User: What surface does this 64-residue minibinder cover on its target, a nuclear transport factor 2 family protein from Micrococcales?

Target: MASTRNHDSLPARGESPANSTPFKELTPMSTFDPVKLEAQLREAEGQRLSAMLAGDLETLETLLDPELQYTHSNGRVDNRDSLLELLGSGAVEYLALNHDFDSITQEGEVAVVEGTMTMRLVSGGVEKQLETANRTVWACTDGQWKLRLFVGSKTA

Starting binder: PSPLEIYLMKELIKHYNKTKFFARKINELKAKGEATEENPEYRRFKKYFDMNFKLFEEVKRLLQ

A model of the two together, with the target as the first chain:
Amino acid sequence: MASTRNHDSLPARGESPANSTPFKELTPMSTFDPVKLEAQLREAEGQRLSAMLAGDLETLETLLDPELQYTHSNGRVDNRDSLLELLGSGAVEYLALNHDFDSITQEGEVAVVEGTMTMRLVSGGVEKQLETANRTVWACTDGQWKLRLFVGSKTA
Amino acid sequence: PSPLEIYLMKELIKHYNKTKFFARKINELKAKGEATEENPEYRRFKKYFDMNFKLFEEVKRLLQ
Repeated sequence: MASTRNHDSLPARGESPANSTPFKELTPMSTFDPVKLEAQLREAEGQRLSAMLAGDLETLETLLDPELQYTHSNGRVDNRDSLLELLGSGAVEYLALNHDFDSITQEGEVAVVEGTMTMRLVSGGVEKQLETANRTVWACTDGQWKLRLFVGSKTA
Repeated sequence: PSPLEIYLMKELIKHYNKTKFFARKINELKAKGEATEENPEYRRFKKYFDMNFKLFEEVKRLLQ
């Protein structure tokens, strides 16, 4: 069976006739440099997980897009502010977090990561261990990757 | 340091971080004139600040 369309031209990049433009608003990576993209996303995700484990809500806030939608594997949905309050109140406390990336796809200043997380957490006074399939969507804003969408689904 | 001391040091940092965050959120409300008992957001931030500060002080004492 023939695969669907796999002919993509890179879109023409709008050229600036003014010579001072876009370098102030650095694109964090080239259009096709998967090694740099992967390194940047792994760093941002590592910082996010470390902040969650340490209760470092200041750092965590800088890694979350203002329009974040965060869907937990139990179906709860938070925005940026309610996620920060959830963690700050101790209603959920993470004890261990790991995230294996399975694939990364970039569309301009948006990157989509499919992967698997394992976690230990306390919720409702009960310690739990979960494994989830995850989609994380990152948006690059002012040279910084911020989490824009998180969807977790239990796998076991 | 012992495993217990390492655990308590991590707890100390966690409650300090959360206290600092809610202190900033409260100060932002004060700057807008919204840090009042009629504001549910202020009441939540104050509750979480007080809880984390108390826990920070308790863990600090256990490390001494």

Model: It covers a largely helical patch, where the target's L57 and L84 offer hydrophobic surface, G55 and G88 leave backbone accessible, and E58, E61, E85 and E93 supply negative charge. The structures and outcomes here are all computed predictions, untested by experiment.

User: Is K18→L, in the binder's first helix, predicted to strengthen or weaken binding?

Model: It is predicted to weaken it greatly. Lysine hydrogen-bonds to the backbone of target L87 and rests against G88, whereas leucine meets target G55 and L57. The new contacts apparently cannot make up for the lost hydrogen bond.

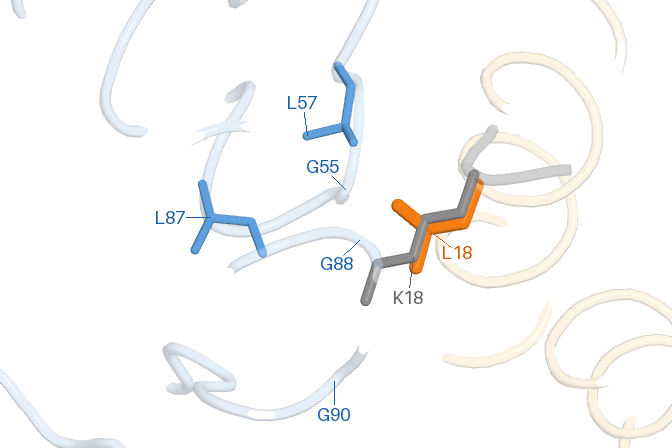
K18→L is shown with target G55, L57, L87, G88 and G90, the old side chain in gray, the new in orange and target residues in blue. In every panel, a dashed line is a polar contact in that particular model; the text goes by what most predictions agree on, which may be fewer bonds.

User: Any binding benefit from F22→N, in the same helix?

Model: None; it's a major predicted liability. Phenylalanine lies against target G88, and a small polar amide probably covers that spot poorly. The variant cannot be placed reliably, so its contacts are unknown.

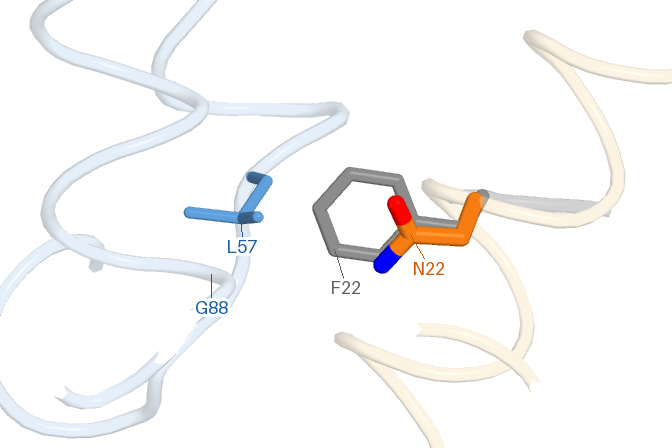
F22→N is overlaid on the earlier design's pose, beside target L57 and G88.

User: Say what N17→Q does to the interaction.

Model: It loosens the modelled interaction sharply. On the first helix, N17 hydrogen-bonds to the backbone of target A54 and nestles against G55 and D56. Glutamine's extra carbon may push the amide out of register, though the variant's position is too uncertain to tell.

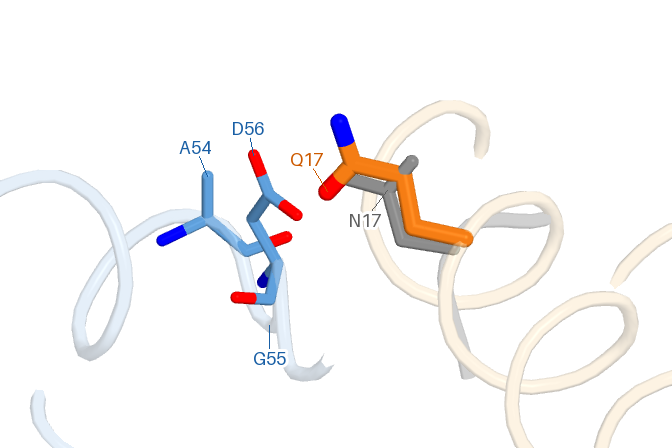
N17→Q is superimposed on the earlier pose, with target A54, G55 and D56.

User: What's the verdict on R24→S?

Model: Unfavourable, with much weaker predicted binding. This first-helix arginine lies along target E58 and forms salt bridges with E58 and E61. No dependable arrangement emerges for the variant, but a short, neutral serine cannot supply those bridges.

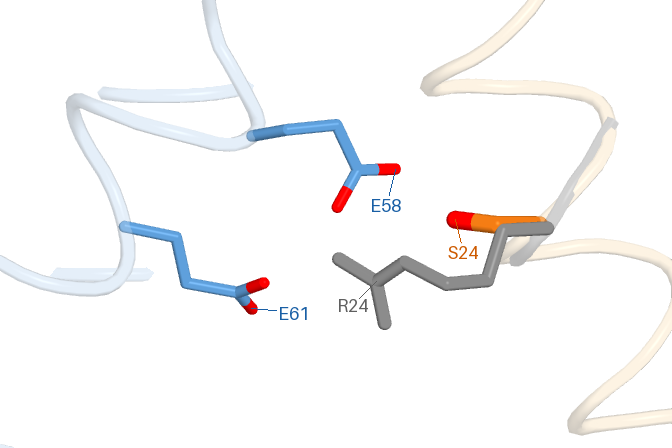
R24→S is laid over the earlier pose, near target E58 and E61.

User: Is R24→L expected to strengthen or weaken binding?

Model: It is expected to weaken it severely, again with no trustworthy placement. Leucine offers more bulk than serine yet also fares badly, suggesting that target E58 and E61 call for arginine's charge and reach.

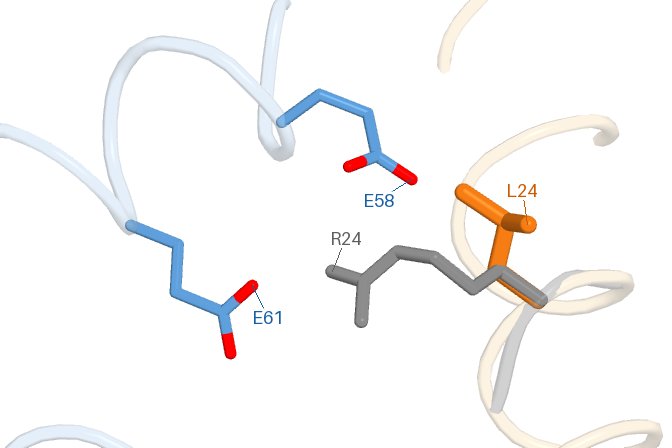
R24→L is set onto the earlier pose, alongside target E58 and E61.

User: Any benefit from Y48→G, in the binder's second helix?

Model: None; predicted binding falls steeply. Tyrosine leans on target S89. Glycine removes that side chain and may also destabilize the helix, although how this variant would sit is unresolved.

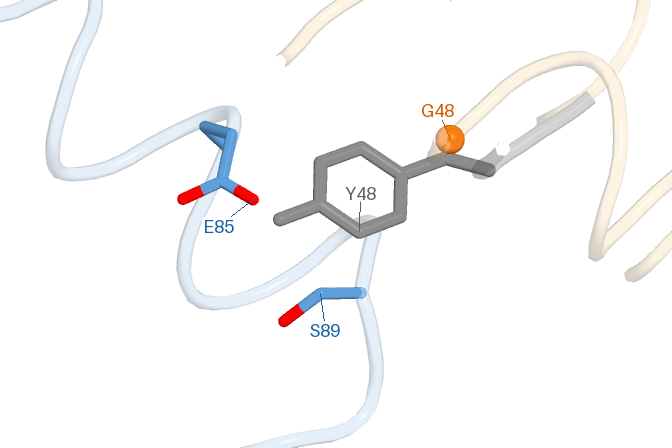
Y48→G is shown with target E85 and S89.

User: Say what F22→L does to the interaction.

Model: It loosens the predicted interaction drastically. Leucine only grazes target G88, which phenylalanine covers, so hydrophobicity alone seems insufficient. A like-charge encounter between binder E11 and target E93 also disappears, without rescuing the variant. The starting sequence remains the working design.

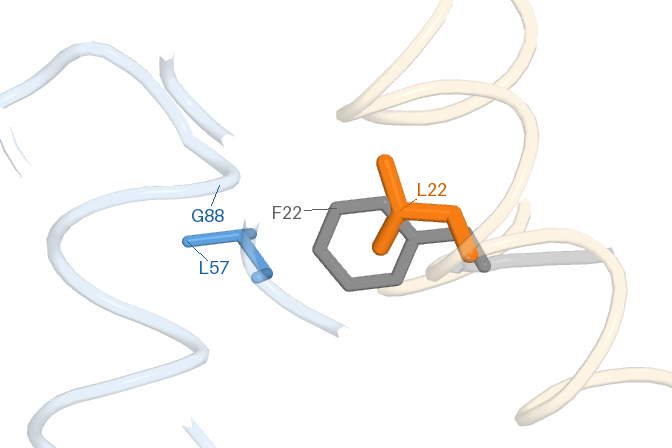
F22→L appears beside target L57 and G88.

User: What's the verdict on N27→D?

Model: Favourable: predicted binding improves, and D27 enters the working design. Neither residue at this first-helix position keeps in contact with the target. Binder E11 no longer sits close to target E93, but that also happens with F22→L, so the contacts don't readily explain the gain.

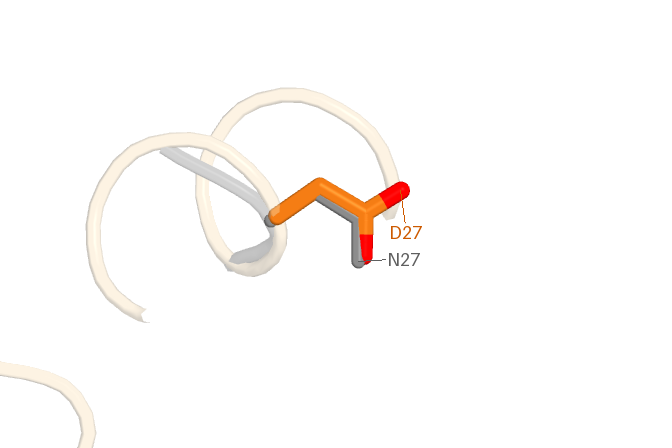
N27→D is shown with no target residue near enough to draw.

User: Is N52→D predicted to strengthen or weaken binding?

Model: To weaken it. On the second helix, N52 hydrogen-bonds to the backbone of target G88, while aspartate hardly reaches it, plausibly because it lacks the amide's hydrogen-bond donor. Elsewhere, binder Y48 gains a hydrogen bond to target E85, but binder E11 again approaches target E93. The working design's salt bridge from K18 to target E93 goes, as do the contacts of binder F45 and M51 with target E85 and S89, respectively.

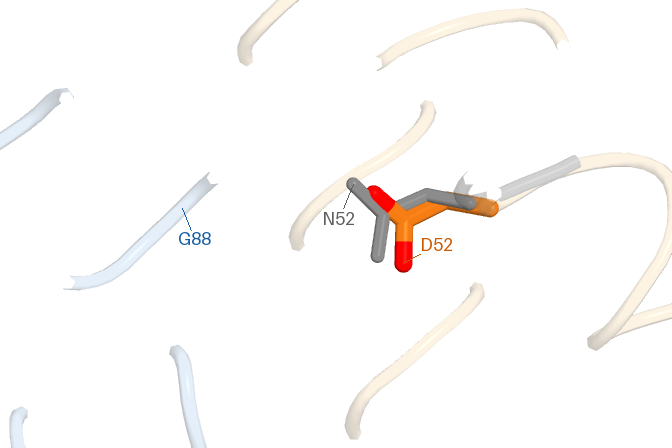
N52→D is drawn next to target G88.

User: Any binding benefit from A31→E?

Model: No predicted benefit, no harm. Neither alanine nor glutamate makes lasting contact with the target from this first-helix position, and A31 stays.

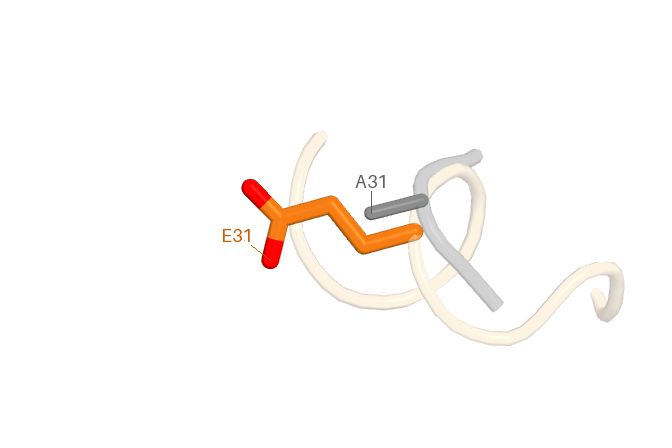
A31→E is shown without target residues, none being close enough.

User: Say what E11→K does to the interaction.

Model: It tightens the modelled interaction. In the working design, this first-helix glutamate has no steady partner, whereas lysine forms a salt bridge with target E93. Binder K18 gives up its own bridge to that residue, so the gain may reflect a better overall charge match. K11 is carried forward with D27.

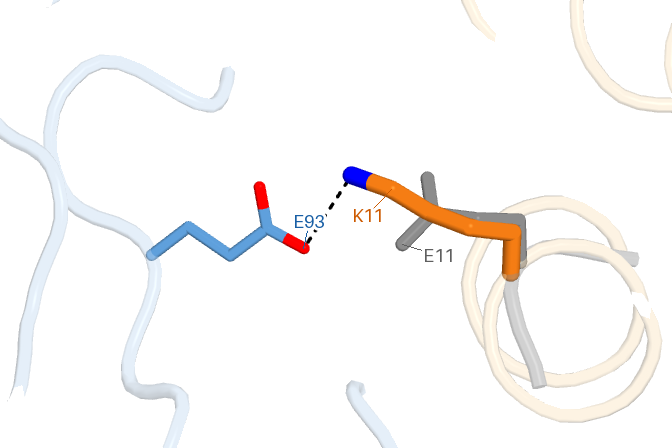
E11→K is shown with target E93.

User: What's the verdict on F21→Y?

Model: Neutral; predicted binding is essentially unchanged. Either ring reaches from the first helix to target L57 and L84, so the added hydroxyl seems tolerated without contributing. F21 stays.

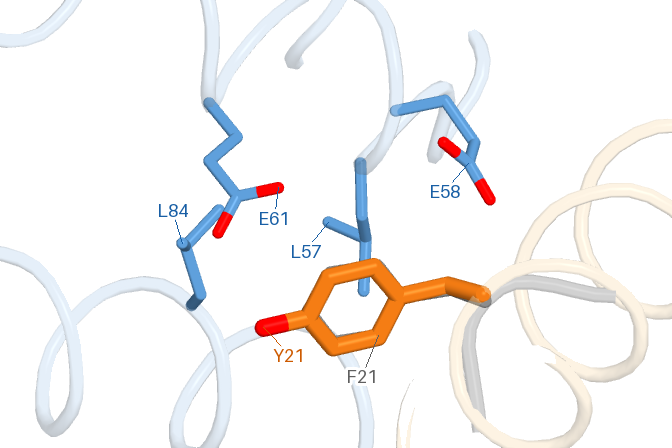
F21→Y appears among target L57, E58, E61 and L84.

User: Is N52→V predicted to strengthen or weaken binding?

Model: To weaken it. Valine only brushes target G88 and loses the hydrogen bond, and a new one from binder K14 to the backbone of target L53 does not compensate. Together with the aspartate round, this suggests that asparagine's amide is what matters.

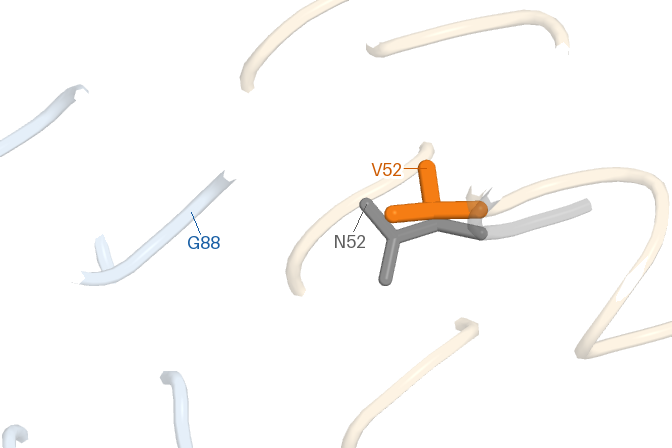
N52→V is shown beside target G88.

User: Any binding benefit from F22→H?

Model: Neither benefit nor harm is predicted, so F22 stays. Histidine lies against target G88 as phenylalanine does, perhaps because both rings are flat. Binder Y48 also gains a hydrogen bond to target E85, with no net improvement.

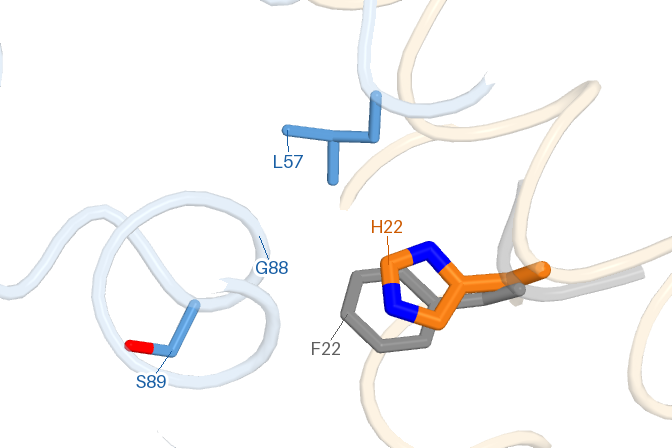
F22→H is drawn with target L57, G88 and S89.

User: Say what F22→M does to the interaction.

Model: Nothing notable; the predicted interaction holds, and F22 is kept. Methionine preserves the contact with target G88, so a ring seems unnecessary. A flat or flexible side chain may cover the glycine better than leucine or asparagine can, though those substitutions come from rounds without D27 and K11.

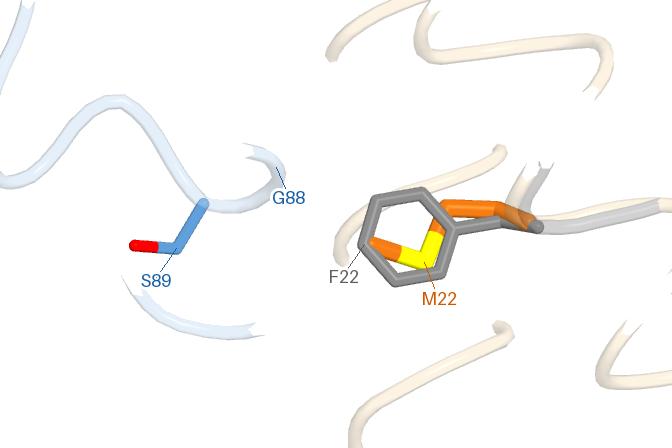
F22→M appears with target G88 and S89.

User: What's the verdict on K11→R?

Model: Neutral, with about the same predicted binding. Arginine bridges to target E93 just as lysine does, suggesting that either positive side chain serves. K11 stays.

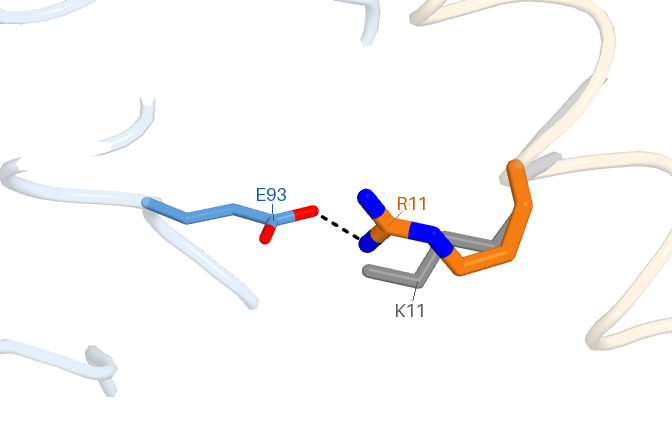
K11→R is shown next to target E93.

User: Which design comes out best overall?

Model: The one carrying N27→D and E11→K. It is predicted to bind far better than the start, and its interface is modelled with confidence.

Final binder: PSPLEIYLMKKLIKHYNKTKFFARKIDELKAKGEATEENPEYRRFKKYFDMNFKLFEEVKRLLQ

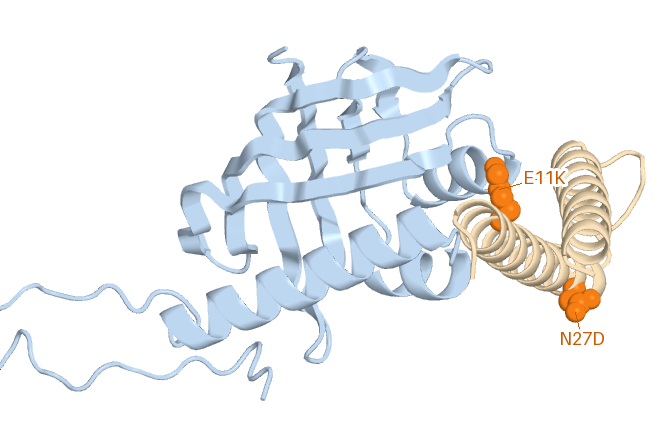
The whole final complex shows the target in pale blue and the binder in pale orange, with the side chains from E11→K and N27→D as orange spheres.

User: What does this target want from a binder?

Model: The predictions favour positive side chains facing its glutamates: lysine or arginine at binder position 11 for target E93, and arginine at 24 for target E58 and E61. They also favour hydrogen bonds from binder N17, K18 and N52 to the target backbone at A54, L87 and G88, respectively.

For packing, they favour phenylalanine or tyrosine at binder position 21 against target L57 and L84; phenylalanine, histidine or methionine at 22 over target G88; and tyrosine at 48 against target S89. Binder D27 is preferred for unclear reasons. Binder K14, K25, R44, F45 and M51 also contact the target, but no substitution probes them.

On the binder, the predictions argue against lengthening N17, putting leucine at 18, removing the charge at 24, giving up the amide at 52, using leucine or asparagine at 22, or reducing Y48 to glycine.